# Editing an antibody against a Rouxiella DUF2767 family protein

The target, a DUF2767 family protein from Rouxiella: MKNSKKEILHSDACRLIGEAALSFAMKGIEADKKSIANFFGKELSEDLSTDSYRKELLTYTIGLLQEPDEKF

The starting antibody Fv, numbered sequentially along each chain: VH: DVQLQESGPSLVKPSQTLSLTCSVTGDSITFDQWSWIRKFPGNRLEYMGFVGFRGNTAYNPSLKSRISITRDTSKNQYYLDLNSVTTEDTATYYCANLINPYWGQGTLVTVSA VL: DIVLTQSPATLSVTPGNSVSLSCRASQSAGFFLHWYQQKSHESPRLLIKYVSNLQSGIPSRFSGSGSGTDFTLSINSVETEDFGMYFCQQQYDKPYTFGGGTKLEIK

A model of the two together, with the target as the first chain:
């Protein structure tokens, strides 16, 4: 079911963002939406995984990070 | 298996509102970013804006006062409204999801008196 | 806005030769630089995503490279079906933008 898959993607994306933010913090690197998205973009550019789910997850996660800021 | 199809008028008079519909099959528009892009005569592409997750929008500032992108998740459609058109708005209009990506076939809209 | 400047505007090449198409950004596009091909009367076709990720179904003679503000699309041993328009596109900062395009034509 598509909605169930999107729920799993969303949950995994939130976890992935949290893990990246923690990694940045432990390294003393400022974490914001652009830097985290660029970190995931780098993995996609290097084509380090043949796992189709991970590619789909990274793509979905980047989309969340690029959502418009709250409008007021 | 995901398909996007533009529909709407092919001719619009100056000062009117250009209104287009993108019908999406094979995926829900509730998720991801759903964009409008146009190609001018002379092959210049312009990213117009998108409606994203939760229905929020981001527009090209060059169009901000004239553009509106909305969606209807129950019909799985999203829409472009471009107000106060001039002949300079003549272009082929595409709906697209640029994340995958998926592109519609494009629809030519001519603005002339 | 991130302005993408593509050069050359037109590139004439004999099939079998290799070419490189340039895309320069006015400020960093990170890894969010993508390459499209568009032939007459067709929708854009994604070739390369995230600078260097070759998309499924795209011939291996296409490759992408670069970082930050300077990006290159390379076509090794151009074939007749490769002629058409090529656009770079950034999705790093809003508004997303396209380059002005490079027309690849037969010499």
């Amino acid at each position: 079911m598509k909605n169930s898959k999107k729920e799993i993607l969303h949950s995994d994306a939130c976890r992935l963002i949290g893990e990246a933010a923690l990694s940045f913090a432990m390294k003393g690197i400022e974490a914001d939406k652009k830097s985290i998205a660029n970190f995931f973009g780098k993995e996609l550019s290097e084509d380090l995984s043949t796992d189709s789910y991970r590619k789909e997850l990274l793509t979905y996660t980047i989309g969340l990070l690029q959502e418009p800021d709250e409008k007021f | 298996d995901v398909q996007l199809q533009e529909s709407g008028p092919s001719l619009v008079k100056p000062s009117q509102t250009l209104s287009l519909t993108c019908s999406v099959t094979g995926d829900s528009i509730t998720f991801d970013q759903w964009s409008w892009i146009r190609k001018f005569p002379g092959n210049r592409l312009e990213y117009m804006g998108f409606v994203g997750f939760r229905g929020n929008t981001a527009y090209n500032p060059s169009l901000k006062s004239r553009i509106s992108i909305t969606r209807d998740t129950s019909k799985n459609q999203y829409y472009l409204d471009l107000n106060s058109v001039t002949t300079e708005d003549t272009a082929t209009y595409y709906c697209a999801n640029l994340i995958n990506p998926y592109w519609g076939q494009g629809t030519l809209v001519t603005v002339s008196a | 806005d991130i302005v993408l400047t593509q050069s050359p505007a037109t590139l004439s090449v004999t099939p079998g030769n290799s070419v490189s198409l340039s895309c320069r950004a006015s400020q960093s596009a990170g890894f969010f630089l993508h390459w499209y091909q568009q032939k007459s009367h067709e929708s854009p076709r994604l070739l390369i995503k995230y600078v260097s990720n070759l998309q499924s179904g795209i011939p291996s003679r296409f490759s992408g490279s670069g970082s930050g503000t300077d990006f290159t699309l390379s076509i090794n041993s151009v074939e007749t079906e490769d002629f058409g328009m090529y656009f770079c596109q950034q999705q790093y900062d809003k508004p997303y933008t396209f380059g002005g395009g490079t027309k690849l034509e037969i010499k």

Every structure and outcome here comes from computer prediction, with nothing measured in a laboratory.

## VH R54L/N56G and VL N53K

If we swap in these edits, is the binder predicted to hold the target any differently?

Result: Yes, it is predicted to hold better. In CDR-H2, VH Arg54 has no steady contact, whereas leucine packs against target Glu67 and forms a backbone hydrogen bond to it. VH Gly56 gives up asparagine's packing on target Pro68 and also bonds to Glu67 through its backbone.

In CDR-L2, VL Lys53 trades hydrogen bonds with target Leu44 and Asp47 for a salt bridge to Asp47, although it approaches the like-charged target Lys55. No edit can take sole credit, and all three enter the new reference.

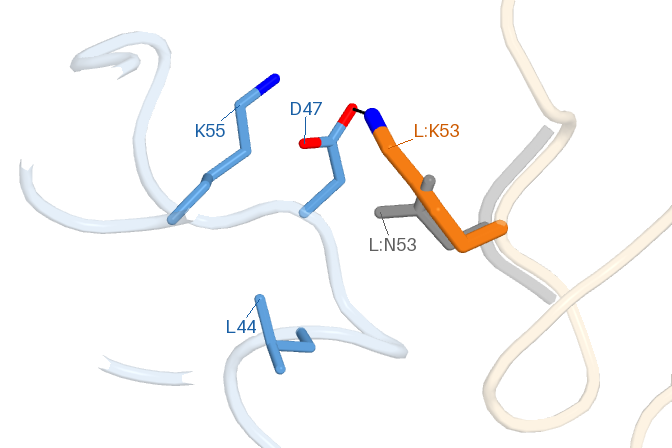
VL N53K beside target Leu44, Asp47 and Lys55, with the old side chain gray, the new one orange and the target's residues blue. Dashes in these pictures mark polar contacts in a single prediction; the discussion ignores those that don't recur across predictions.

## VL D93N

Does this edit tend to improve or spoil predicted binding?

Result: It spoils it badly, so the reference stands. VL Asp93 in CDR-L3 forms a salt bridge with target Lys34. Asparagine is similar in size but neutral, and offers only a hydrogen bond. The negative charge therefore seems important here.

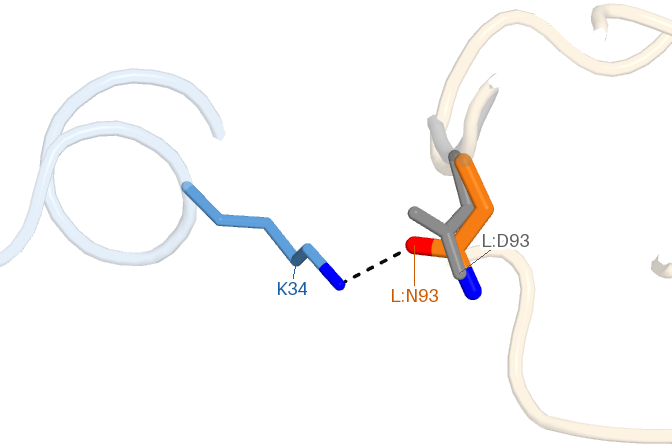
VL D93N beside target Lys34.

## VH D27E and VL F31L/Y50G

Relative to the reference, would these edits be expected to raise or lower binding?

Result: Lower it sharply, most likely, and we drop them. The candidate cannot be placed reliably, so we know only the old contacts. VH Asp27 pairs with target Lys6, VL Phe31 covers target Gly41, Lys42 and Ser45, and VL Tyr50 covers target Leu44, Ser45 and Ile62. Removing both rings plausibly strips away much of the packing on this helical surface.

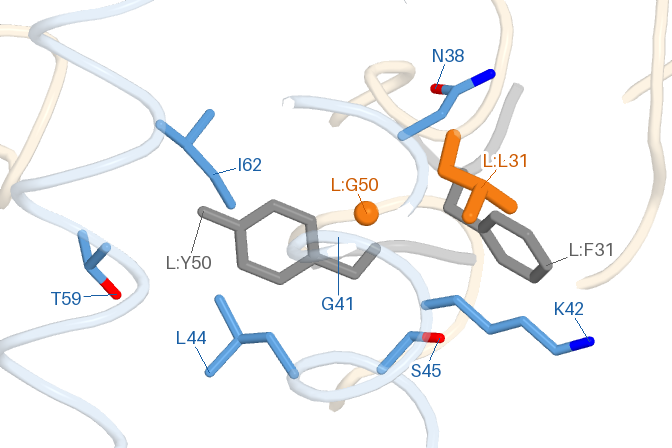
VL F31L/Y50G with target residues including Gly41, Lys42, Leu44, Ser45 and Ile62.

## VH L54I/G55R and VL S52Y

With these edits in place, does the modelled grip change?

Result: Yes, it is predicted to weaken greatly, and the reference stays. VH Ile54 preserves leucine's contacts with target Glu67. VH Arg55 only grazes target Glu67, Pro68 and Glu70, forming no salt bridge, and VH Gly56 loses its bond to Glu67. VL Tyr52 loses serine's hydrogen bonds to target Ser45. Either bulky newcomer may disturb a close fit.

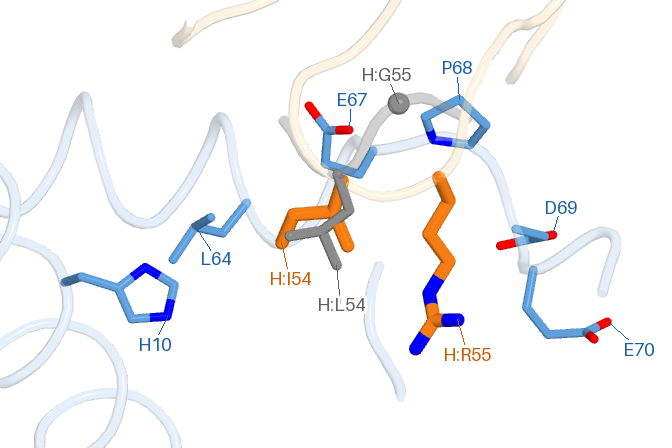
VH L54I/G55R near target Leu64, Glu67, Pro68 and Glu70.

## VH Y59W

Is this edit likely to help or harm predicted binding?

Result: It seems to do neither, and we keep the reference. Neither tyrosine nor tryptophan at this CDR-H2 position contacts the target steadily, so the larger ring probably has nothing to engage.

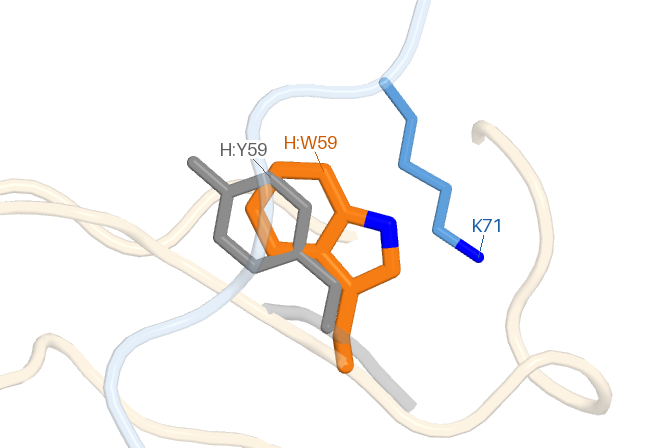
VH Y59W with target Lys71.

## VL V51S/K53Q/Y92Q

Against the reference, should we expect binding to rise or fall?

Result: Expect a steep fall, so these edits are discarded. VL position 51 only brushes target Ser45 with either side chain. VL Gln53 loses lysine's salt bridge to target Asp47, and VL Gln92 loses tyrosine's packing on target Lys34 and Asn38. Either loss could matter, as could the weakened contact between CDR-H2 and target Glu67.

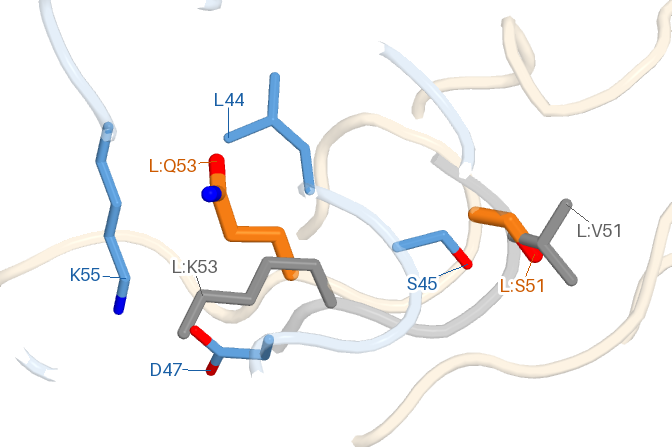
VL V51S/K53Q near target Leu44, Ser45, Asp47 and Lys55.

## VL F31N

If we make this swap, is the predicted hold any different?

Result: Yes, it is far weaker in the model, and the reference stands. In CDR-L1, VL Asn31 keeps the backbone bond to target Asn38 and adds another hydrogen bond there. It still packs on target Lys42, but leaves Gly41 and Ser45. A glycine exposes a flat patch of helix, and covering it with a ring appears more valuable than the added bond.

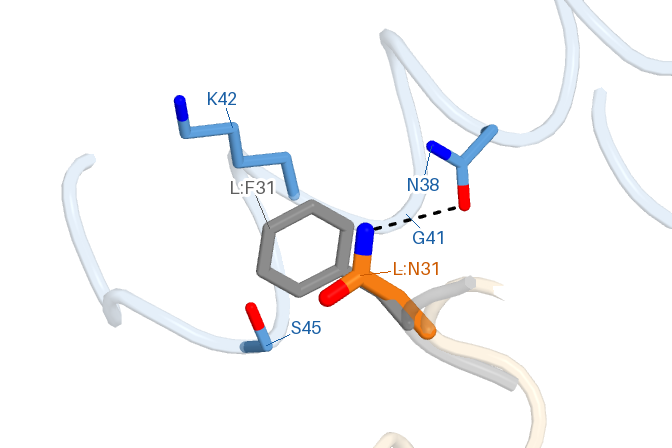
VL F31N beside target Asn38, Gly41, Lys42 and Ser45.

## VH Q33N/G56N and VL K94Y

Do these edits tend to improve or spoil modelled binding?

Result: They spoil it severely and are dropped. No dependable complex emerges. In the reference, VH Gln33 and VL Lys94 hydrogen-bond to target Gln66, while VH Gly56 bonds to target Glu67. Shortening the glutamine and replacing the lysine may undo the hold on Gln66, but the cause remains uncertain.

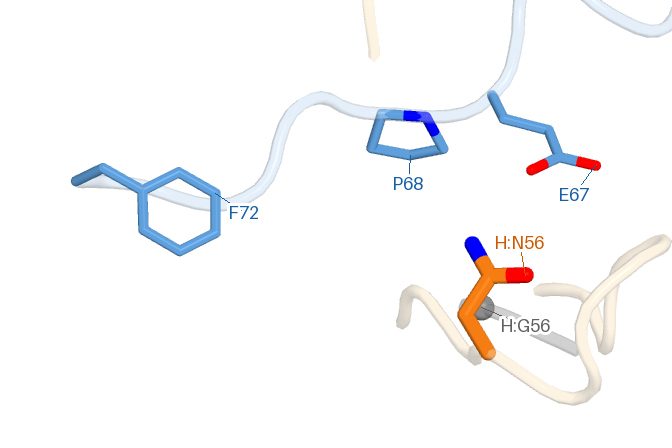
VH G56N near target Glu67, Pro68 and Phe72.

## VH G56S and VL D93F/Y96Q

Compared with the reference, would this candidate be expected to bind more or less strongly?

Result: Much less, most likely, so the reference is unchanged. Its position on the target is uncertain. VH Gly56 normally bonds to target Glu67, and VL Tyr96 only skims target Gln66. Phenylalanine cannot replace the salt bridge from VL Asp93 to target Lys34, which makes D93F a natural suspect after D93N.

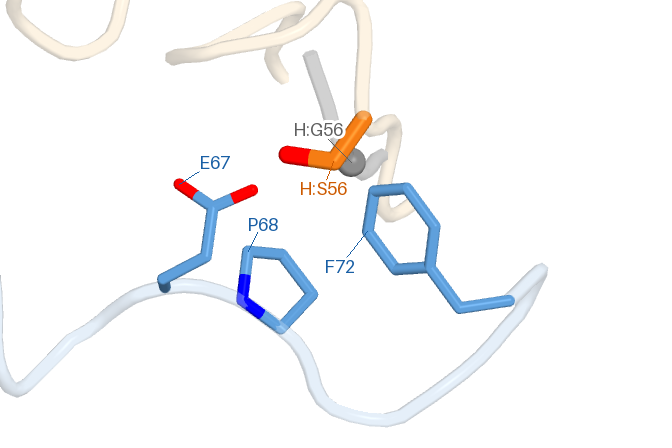
VH G56S laid onto the reference's pose, near target Glu67, Pro68 and Phe72.

## VH F31W and VL Y92D/K94Y

With these edits, is the binder predicted to hold on differently?

Result: Yes, its predicted hold is far poorer, and we discard them. The model finds no convincing placement. The edits enlarge the VH ring against target His10 and Tyr60, remove the VL ring against target Lys34 and Asn38, and replace the lysine bonded to target Gln66. We cannot separate their effects.

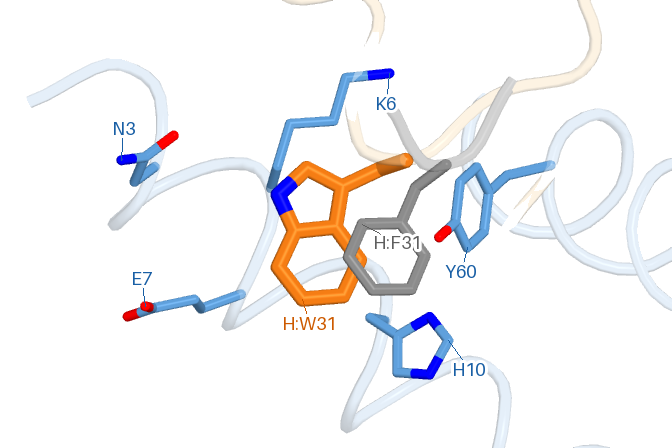
VH F31W near target Lys6, His10 and Tyr60.

## VL G30L

Does this edit improve or spoil predicted binding?

Result: It spoils it greatly, and the reference stays. VL Gly30 in CDR-L1 hardly reaches target Asn38, whereas leucine packs against it. That added contact does not explain the decline. Leucine may crowd or reshape the loop, and contacts do shift as far away as VH Phe53, which leaves target Tyr60 and Gly63.

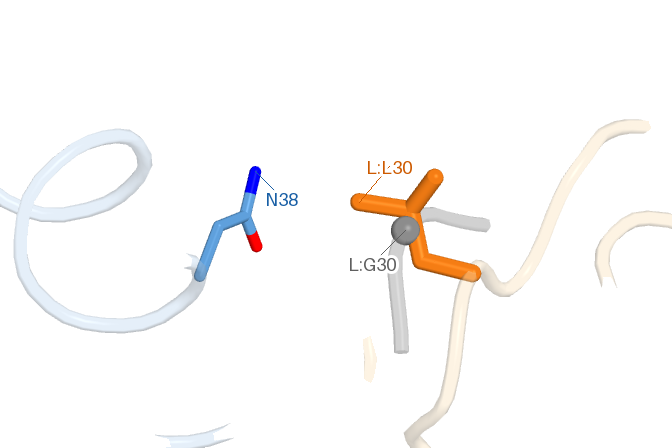
VL G30L beside target Asn38.

## VH F53I

Relative to the reference, would this edit be expected to raise or lower binding?

Result: Raise it, most likely, and this candidate becomes the reference. Like phenylalanine, VH Ile53 packs on target Tyr60, Gly63 and Leu64 and bonds through its backbone to Glu67. Those unchanged partners cannot explain the gain. The smaller, branched side chain may let the binder settle better, since VH Phe31 gains packing on target Lys6 and VH Ile99 on target Thr59.

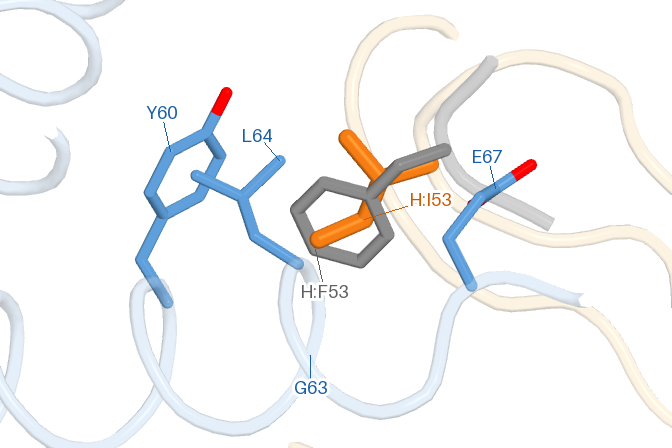
VH F53I beside target Tyr60, Gly63, Leu64 and Glu67.

## VH F31Y

If we swap this in, does the predicted hold change?

Result: Not really, so the reference is kept. In CDR-H1, VH Tyr31 retains phenylalanine's packing on target Lys6 but loses target Tyr60. Its hydroxyl finds no steady hydrogen bond, and the edit seems merely tolerated.

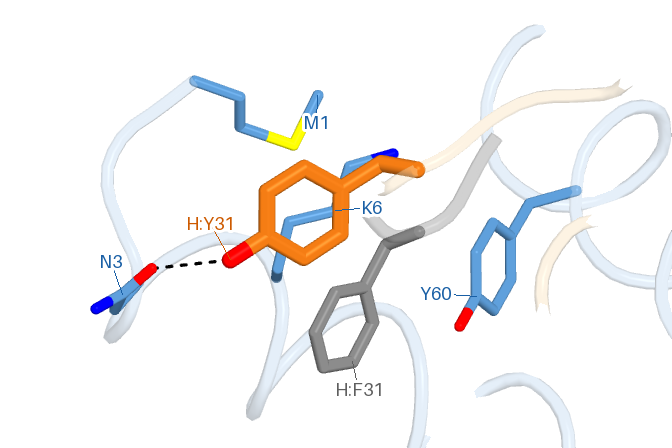
VH F31Y near target Lys6 and Tyr60.

## VH F31Y/I99L and VL Y92F

Does this combination tend to improve or spoil modelled binding?

Result: It improves it, and all three edits enter the reference. VH Tyr31 again keeps target Lys6 and loses Tyr60. In CDR-H3, VH Leu99 packs on target Gly63 where isoleucine meets Thr59. VL Phe92 still covers target Lys34 and Asn38, suggesting that the hydroxyl is dispensable, and VL Asp93 adds packing on Lys34. Since F31Y alone changes little, the gain probably involves I99L, Y92F or their combination.

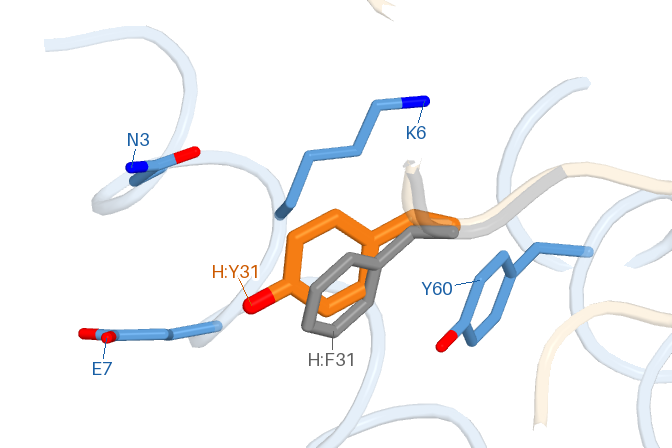
VH F31Y with target Asn3, Lys6, Glu7 and Tyr60.

## VH L54R and VL F32L/D93E

Against the reference, should binding be expected to rise or fall?

Result: It is expected to fall, so the edits are dropped. VH Arg54 keeps its backbone bond to target Glu67 but loses leucine's packing there, and VH Gly55 and Gly56 lose their bonds to it. VL Leu32 retains target Ile62 but gives up the ring's contacts with Ala37, Asn38 and Gly41. VL Glu93 preserves the salt bridge to target Lys34, though not the packing. Lost surface contact is a plausible cause.

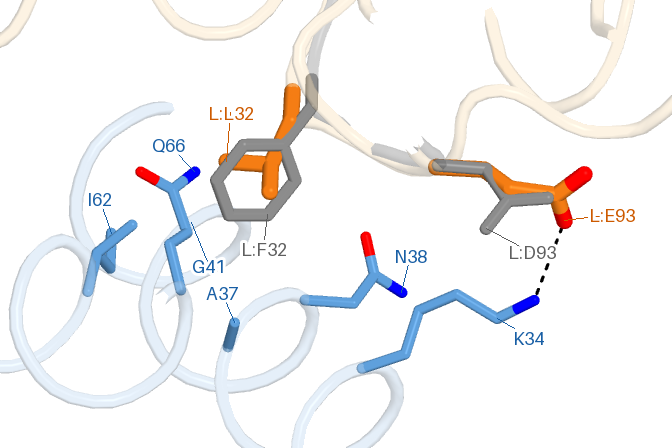
VL F32L/D93E near target Lys34, Ala37, Asn38, Gly41 and Ile62.

## VH G26R/L99R and VL Y50N

If we introduce these edits, is the modelled grip any different?

Result: Yes, it is predicted to loosen, and the reference stands. VH Arg26 finds no steady partner where glycine skims target Lys2. VH Arg99 leaves target Gly63 to pack on Thr59 and bond to its backbone. VL Asn50 keeps target Leu44 and Ser45 but loses Gly41 and Ile62. Polar side chains may suit these nonpolar patches poorly, though no edit is isolated.

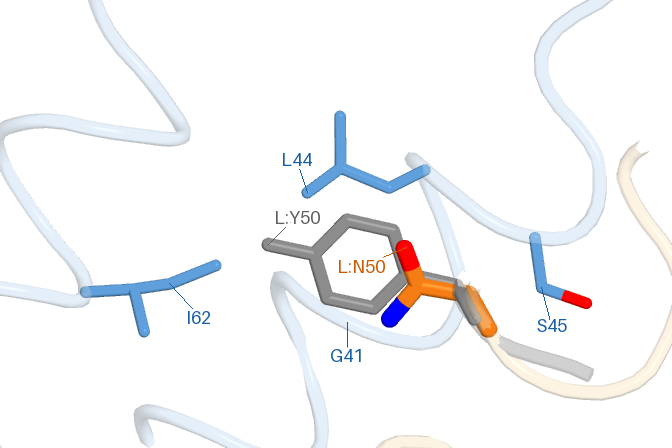
VL Y50N beside target Gly41, Leu44, Ser45 and Ile62.

## What this target wants from a binder

The best design carries VH F31Y/F53I/R54L/N56G/I99L and VL N53K/Y92F, and is predicted to bind far better than the start, with a confidently modelled interface.

Its sequence: VH: DVQLQESGPSLVKPSQTLSLTCSVTGDSITYDQWSWIRKFPGNRLEYMGFVGILGGTAYNPSLKSRISITRDTSKNQYYLDLNSVTTEDTATYYCANLLNPYWGQGTLVTVSA VL: DIVLTQSPATLSVTPGNSVSLSCRASQSAGFFLHWYQQKSHESPRLLIKYVSKLQSGIPSRFSGSGSGTDFTLSINSVETEDFGMYFCQQQFDKPYTFGGGTKLEIK

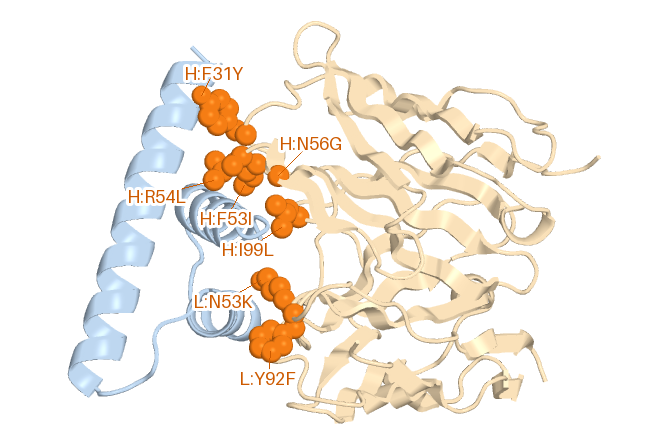
The final complex, with the target pale blue, the binder pale orange and side chains that differ from the start as orange spheres.

On VL, the predictions favor aromatic rings at positions 31, 32, 50 and 92, covering the target's helical surface from Lys34 to Ser45 and reaching Ile62. They also favor a negative charge at VL 93 facing target Lys34, and glycine at VL 30. Evidence is clearest for VL 30, 31 and 93, each edited alone. VL Ser52 bonds to target Ser45, while VL Lys53 is less certain, since its salt bridge is absent from the final model.

On VH, the predictions favor aliphatic side chains at 53, 54 and 99 against target Tyr60, Gly63 and Leu64. Glycines at VH 55 and 56 accompany backbone bonds to target Glu67. VH Gln33, VL Gln91 and VL Lys94 hydrogen-bond to target Gln66, and either phenylalanine or tyrosine serves at VH 31 against target Lys6.

The predictions argue against neutralizing VL Asp93, trading the VL rings for smaller side chains, or adding bulk at VL Gly30, even when an edit creates a new contact.